# Reshaping a nanobody against ribonuclease VapC

The target, ribonuclease VapC: MTRERYLIDKSALARWGKPTVRPVLDDLSQRALLAVSAAVEMEVLHSARSAAEADRLSHLLRGFDHLPCTDEVWDRAKEVQRLALFRGNHRALSMAHMLIAATAERHGVTVLHYDGDYDMIAAITGQAARWVVPSGTAD

The starting nanobody: EVKLVESGGGLVQPGGSLRLSCAASGSISDFMFMGWYRQTPGKQRDLVADIIILGSTFYGDSVKGRFTISRDNTKNTVYLQMNSLKPEDTAVYYCYGYIYDSGTYWGQGTQVTVSS

A model of the two together, with the target as the first chain:
């Protein structure tokens, strides 16, 4: 059987230090079940305030599997954006979140997150998305 | 307020050992990285060693095999065991910690002097 793999969103990764999240992410990381995409990498590196921070964050990111963001992923992300707008959603989903979700969908993996946007996206696509810990327990 | 407090510096003979400690104080979440930089006068701080939240470690080439970093997760404290010390290791050693999206925090530094 194929082991369930995760594309980790910045929202979950950023909370790795929290007591409720750490055991979950430590377990998944030790089992080599965590991946990132270019959009996740760019969001993580956006937080760096110096070259030194960027270097250390890049080192962390190299420890994950990497899932490619193909032209088909971009096309799917644009389709999801249109569907979200036509459903009367007054808040546009971020480009990064739509790309992350579309990458996970294309590669048959679950988005691992702490961000309600992925509930909205999953309502459109039906794809697997998982709160790293229940909402409200790692705020 | 996040504060990092170093201890354990001093004077030691070549070939000797020292153990540095760095404790985080204040009400914060765990650091994603904790570790040590060192600086000689007129030069930039160089990364000596750090440990990421998962326990993975990094060592600068000049200290690899001689220094060991460890972390006590229950105390937000990092330790640097420095063995086989050389005069080239003489520097001010700065503890650092990184909190995602908050940035890097520095200690005040502790002097390590290796001389015969």
């Amino acid at each position: 059987m194929t082991r369930e793999r995760y594309l980790i969103d910045k929202s979950a990764l950023a909370r790795w230090g929290k007591p409720t999240v750490r055991p979950v992410l430590d377990d998944l990381s030790q089992r080599a079940l965590l991946a990132v995409s270019a959009a996740v990498e760019m969001e993580v590196l956006h937080s760096a305030r110096s070259a030194a921070e960027a270097d250390r964050l890049s080192h962390l990111l190299r420890g994950f599997d990497h899932l490619p963001c193909t032209d088909e992923v971009w096309d799917r992300a644009k389709e999801v954006q249109r569907l979200a707008l036509f459903r009367g959603n007054h808040r546009a989903l971020s480009m990064a979140h739509m790309l992350i979700a579309a990458t996970a969908e294309r590669h048959g993996v679950t988005v691992l997150h702490y961000d309600g946007d992925y509930d909205m996206i999953a309502a459109i696509t039906g794809q697997a998305a998982r709160w790293v810990v229940p909402s409200g327990t790692a705020d | 307020e996040v504060k990092l407090v170093e201890s354990g510096g001093g004077l030691v003979q070549p070939g000797g050992s020292l153990r540095l400690s760095c404790a985080a104080s204040g009400s914060i979440s765990d650091f994603m990285f904790m570790g040590w930089y060192r600086q000689t006068p007129g030069k930039q701080r160089d990364l000596v060693a750090d440990i990421i939240i998962l326990g993975s470690t990094f060592y600068g080439d000049s200290v690899k095999g001689r220094f060991t970093i460890s972390r006590d997760n229950t105390k937000n404290t990092v330790y640097l065991q420095m063995n086989s010390l050389k005069p080239e290791d003489t520097a001010v050693y700065y503890c650092y910690g990184y909190i995602y999206d908050s940035g890097t925090y520095w200690g005040q530094g502790t002097q390590v002097t290796v001389s015969s």

The site is mostly helical, with the target's hydrophobic Trp16, Leu57 and Leu60 lying among charged Arg22, Arg49, Glu53 and Arg56. All three nanobody CDR loops reach it. Numbering is sequential along each chain, not an antibody scheme.

All structures and binding effects here are computed, not measured. Each mutant is compared with its parent, the best design so far.

## Phenylalanine 58 to tryptophan, glycine 103 to tyrosine

Phe58 in CDR2 rests on target Arg56, while Gly103 in CDR3 grazes target Glu53. The pair brings a large predicted loss. No reliable pose emerges, so contacts cannot tell us which enlargement matters.

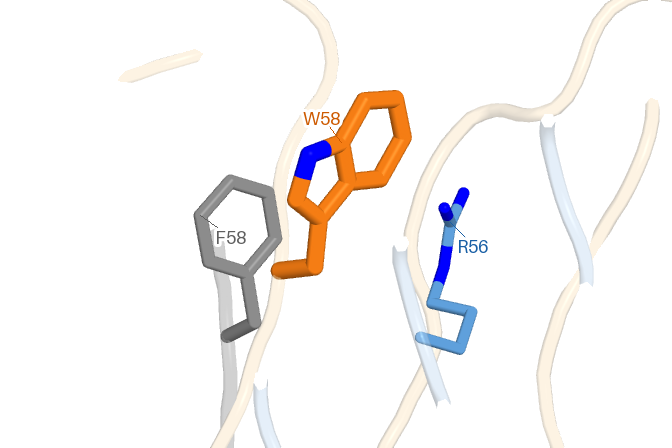
Phenylalanine 58 (gray) to tryptophan (orange), with target Arg56 (blue). These views use one predicted model apiece and draw its polar contacts as dashes; only those that persist from model to model count as bonds in the text.

## Phenylalanine 33 to histidine

Phe33 in CDR1 lies against target Arg56, Leu57 and Leu60. With histidine, the modelled interaction gets weaker. The pose is uncertain, but a polar ring plausibly suits those leucines less well.

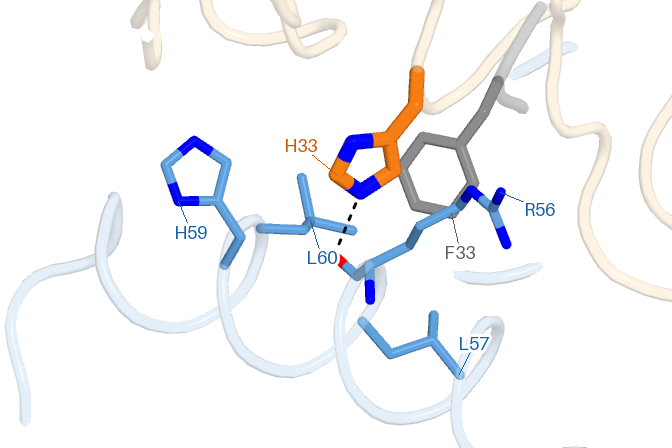
Phenylalanine 33 to histidine, with target Arg56, Leu57 and Leu60.

## Leucine 54 to phenylalanine, serine 102 to glutamate

Leu54 in CDR2 contacts target Trp16 and Asp26; Ser102 in CDR3 brushes target Arg49. This mutant is superior by the score and becomes the parent. Phe54 meets target Trp16 and Phe64, Glu102 makes a backbone hydrogen bond with Arg49, and nanobody Met32 reaches Trp16, though nanobody Asp30 eases off target Gly17. Aromatic packing or the new bond could be responsible.

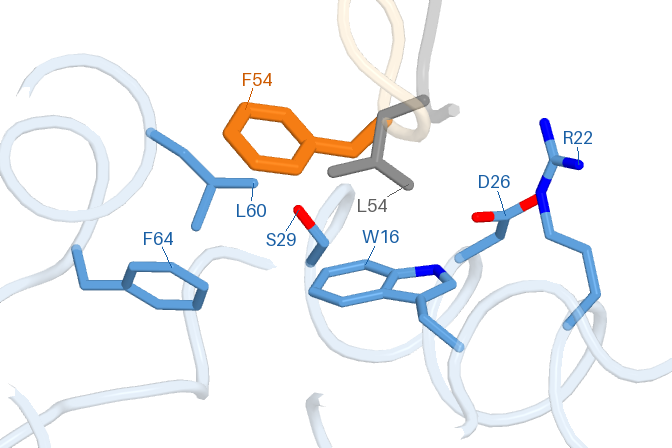
Leucine 54 to phenylalanine, with target Trp16, Asp26 and Phe64.

## Isoleucine 52 to phenylalanine

Ile52 in CDR2 touches target Leu60. The swap is predicted to boost binding and is carried forward. Phe52 keeps Leu60 and adds target His59, probably because a flat ring spans more of the helix surface.

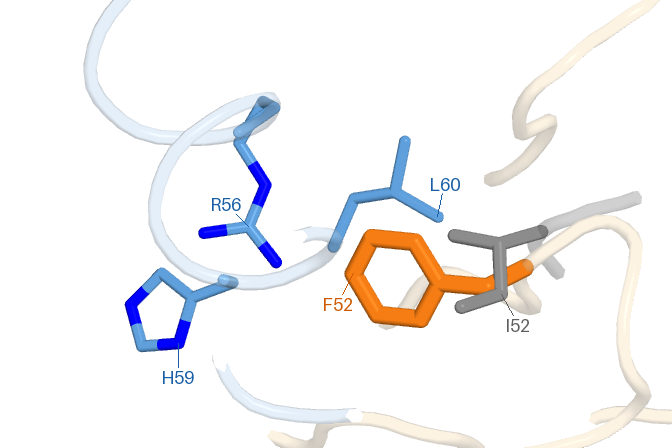
Isoleucine 52 to phenylalanine, with target His59 and Leu60.

## Phenylalanine 52 to threonine

The parent's Phe52 covers target His59 and Leu60. Threonine gives a large predicted loss. It retains only Leu60, and nanobody Met32 leaves target Trp16. A short, polar side chain likely leaves this patch underfilled.

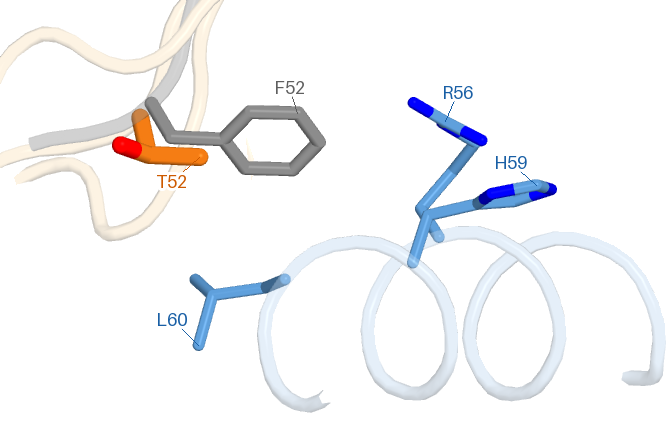
Phenylalanine 52 to threonine, with target His59 and Leu60.

## Phenylalanine 33 to tyrosine

In this parent, Phe33 sits against target Arg56 and Leu57. Adding a hydroxyl is predicted to diminish binding. Tyr33 keeps both neighbors, although nanobody Met32 loses target Trp16. Taken with histidine, this suggests that ring polarity is unwelcome here.

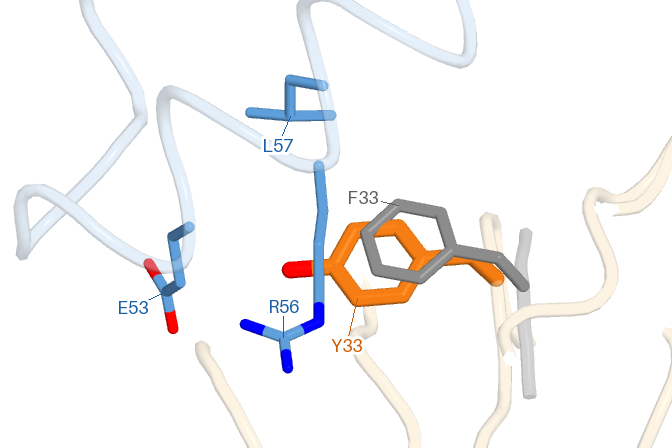
Phenylalanine 33 to tyrosine, with target Glu53, Arg56 and Leu57.

## Phenylalanine 54 to valine, aspartate 101 to glutamine

Phe54 now contacts target Trp16, Leu60 and Gly63, and Asp101 in CDR3 has a backbone hydrogen bond with target Arg49. The prediction is essentially unchanged, so the parent stays. Val54 keeps Trp16 and Leu60, perhaps the packing that matters most, and Gln101 preserves the backbone bond.

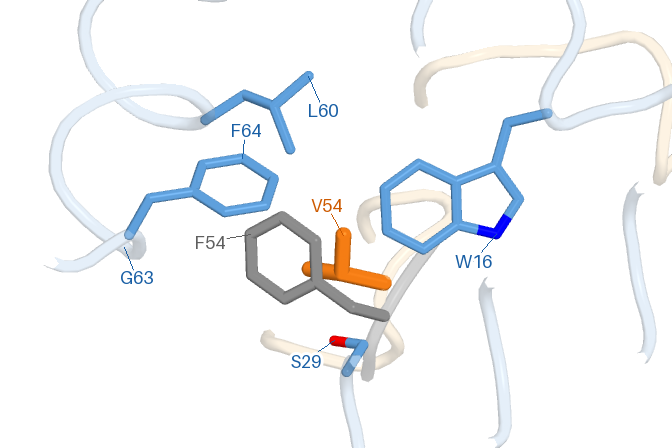
Phenylalanine 54 to valine, with target Trp16, Leu60 and Gly63.

## Phenylalanine 52 to leucine

This swap puts an aliphatic side chain in place of the ring on target His59 and Leu60. The modelled interaction gets much weaker. Leu52 still touches both, while nanobody Met32 loses target Trp16 and contacts shift around target Arg56. Hydrophobicity alone seems insufficient; shape probably counts.

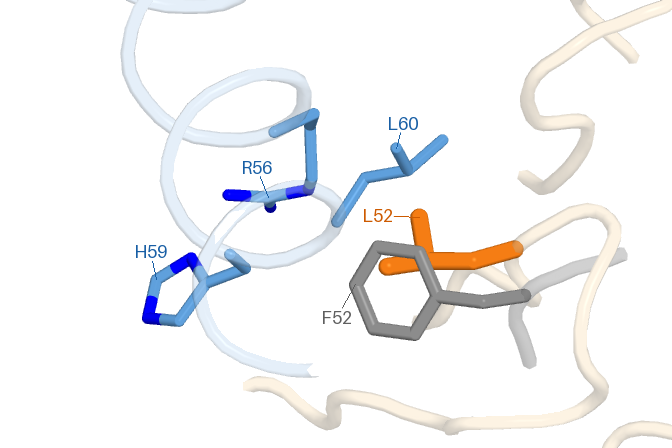
Phenylalanine 52 to leucine, with target Arg56, His59 and Leu60.

## Aspartate 30 to serine

Asp30 in CDR1, initially salt-bridged to target Arg22, only skims target Gly17 in this parent. Serine brings a large predicted gain and joins the parent. Ser30 settles against Gly17, hydrogen-bonds to it backbone to backbone, and also hydrogen-bonds to Arg22. The smaller residue apparently lets the loops draw together.

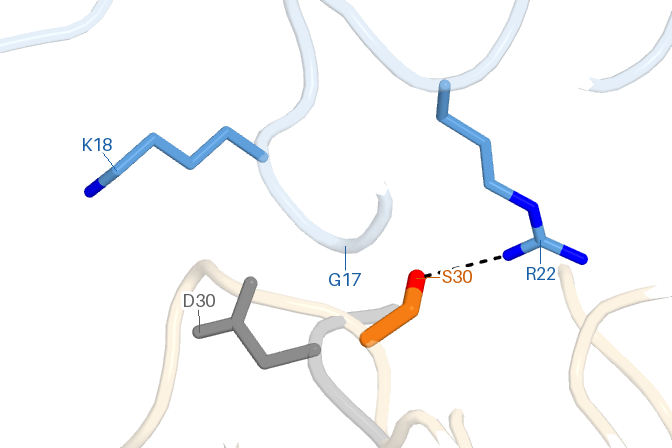
Aspartate 30 to serine, with target Gly17, Lys18 and Arg22.

## Phenylalanine 52 to tryptophan

Here the nanobody ring lying on target His59 and Leu60 grows larger. The mutant is far inferior by the score. Trp52 keeps both contacts, but nanobody Met32 loses Leu60 and nanobody Phe54 loses target Gly63, as though the bulk unsettles neighboring packing.

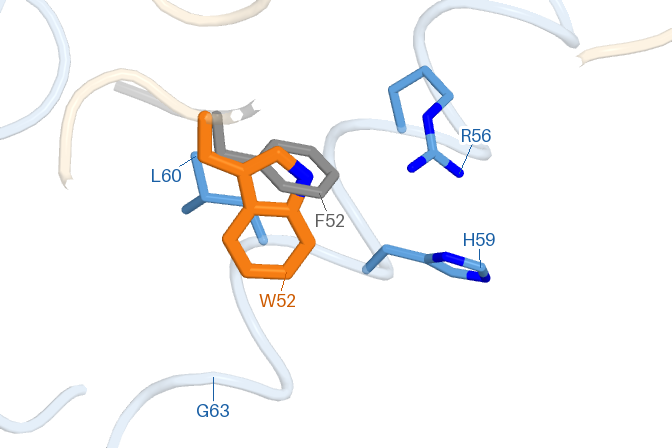
Phenylalanine 52 to tryptophan, with target His59, Leu60 and Gly63.

## Phenylalanine 54 to asparagine, threonine 104 to aspartate

Phe54 leans on target Trp16, Leu60 and Gly63; Thr104 in CDR3 hydrogen-bonds to target Glu53 through backbone and side chain. The result is a predicted loss. Asn54 keeps Trp16 and Leu60, while Asp104 trades those bonds for a salt bridge to target Arg49, and contacts around target Arg56 rearrange. Repulsion between Asp104 and nearby Glu53, or an amide against hydrophobic surface, could explain it.

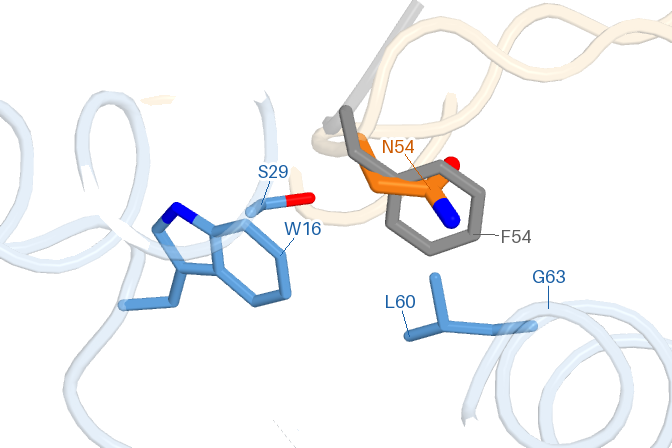
Phenylalanine 54 to asparagine, with target Trp16, Leu60 and Gly63.

## Tyrosine 100 to serine

Tyr100 in CDR3 contacts target Lys10, Ala14 and Ser47, hydrogen-bonding to the last. Predicted binding holds about level, and the parent is kept. Ser100 touches Ala14 and hydrogen-bonds to its backbone, which may offset the missing ring.

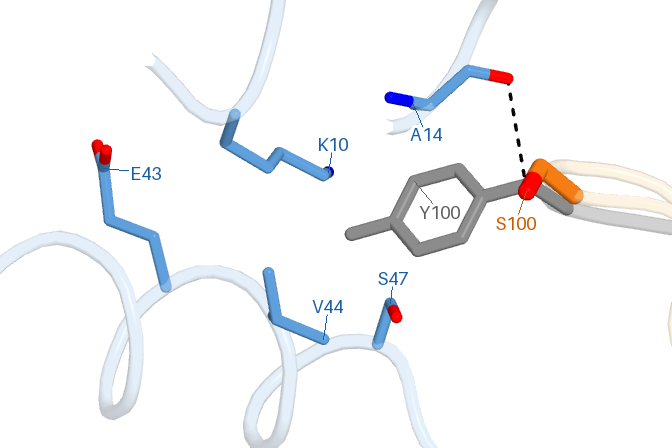
Tyrosine 100 to serine, with target Lys10, Ala14 and Ser47.

## Isoleucine 53 to tryptophan, phenylalanine 54 to lysine

Ile53 in CDR2 nestles against target Trp16 and Arg22, with a backbone hydrogen bond to the latter; Phe54 covers target Trp16, Leu60 and Gly63. Together the swaps are predicted to diminish binding sharply. With no dependable pose, crowding and charge beside Trp16 remain guesses.

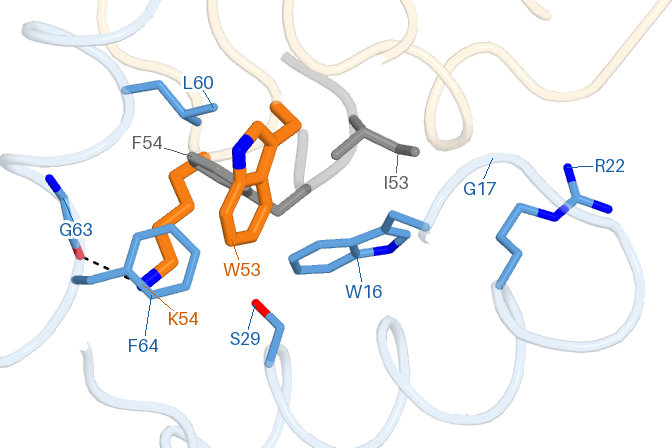
Isoleucine 53 to tryptophan and phenylalanine 54 to lysine, with target Trp16, Arg22 and Leu60.

## Serine 30 to threonine, methionine 32 to isoleucine

In CDR1, Ser30 bonds to target Gly17 and Arg22, and Met32 touches target Trp16 and Leu60. The modelled interaction gets far weaker. Both replacements keep those partners, though nanobody Phe54 loses target Gly63. The contacts explain little; branching near the backbone at either position may strain the loop.

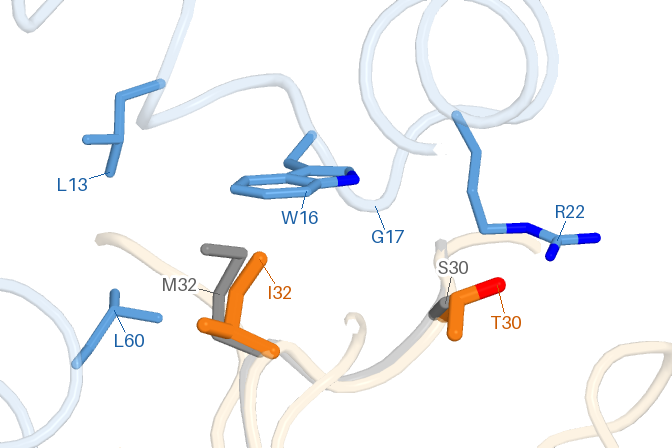
Serine 30 to threonine and methionine 32 to isoleucine, with target Trp16, Gly17, Arg22 and Leu60.

## Phenylalanine 54 to tryptophan, tyrosine 100 to phenylalanine

The parent's Phe54 meets target Trp16, Leu60 and Gly63, and its Tyr100 meets target Lys10, Ala14 and Ser47. The mutant is comparable by the score and is not adopted. Trp54 exchanges Gly63 for target Phe64. Phe100 loses the Ser47 hydrogen bond and lies against target Leu13, Ala14, Val44 and Leu57, possibly an even trade.

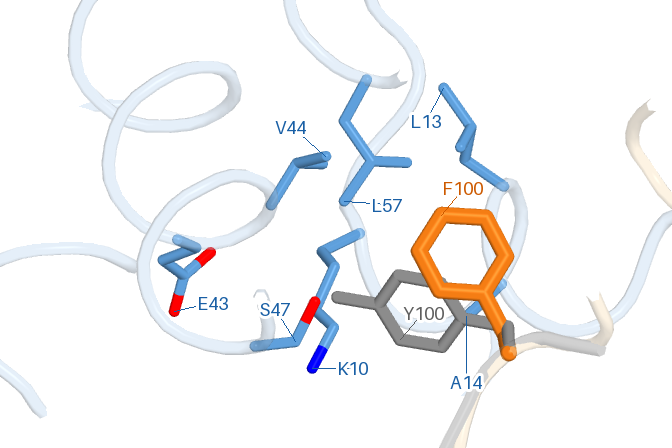
Tyrosine 100 to phenylalanine, with target Leu13, Ala14, Val44 and Leu57.

## The resulting design

The best design, far superior to the start by the score, carries aspartate 30 to serine, isoleucine 52 to phenylalanine, leucine 54 to phenylalanine and serine 102 to glutamate.

Its sequence: EVKLVESGGGLVQPGGSLRLSCAASGSISSFMFMGWYRQTPGKQRDLVADIFIFGSTFYGDSVKGRFTISRDNTKNTVYLQMNSLKPEDTAVYYCYGYIYDEGTYWGQGTQVTVSS

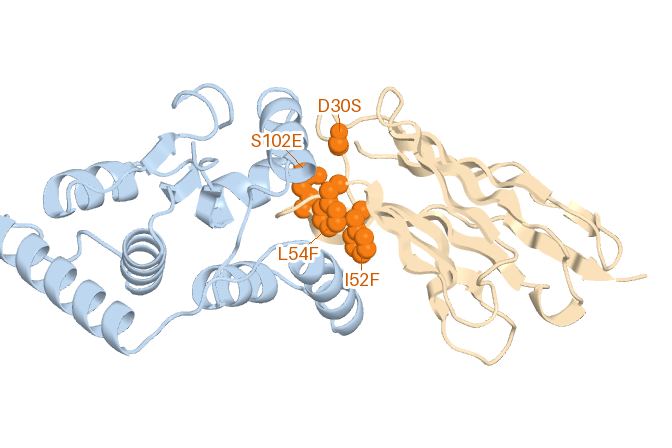
The final complex, target pale blue and nanobody pale orange, with changed side chains as orange spheres.

## What VapC wants from a binder

The predictions favor closely fitted hydrophobic cover over target Trp16, Leu57 and Leu60, edged with hydrogen bonds. The clearest nanobody preferences are a small serine at 30, against target Gly17 and Arg22, and phenylalanine at 33 and 52. Position 54 appears to accept hydrophobic residues of various sizes, though it is never changed alone, and position 100 tolerates serine as well as a ring.

The models disfavor polar rings at 33 and smaller or bulkier residues at 52. Paired swaps argue, less certainly, against polarity or charge at 54, extra bulk at 53, 58 or 103, branching near the backbone at 30 or 32, and an acid at 104 beside target Glu53.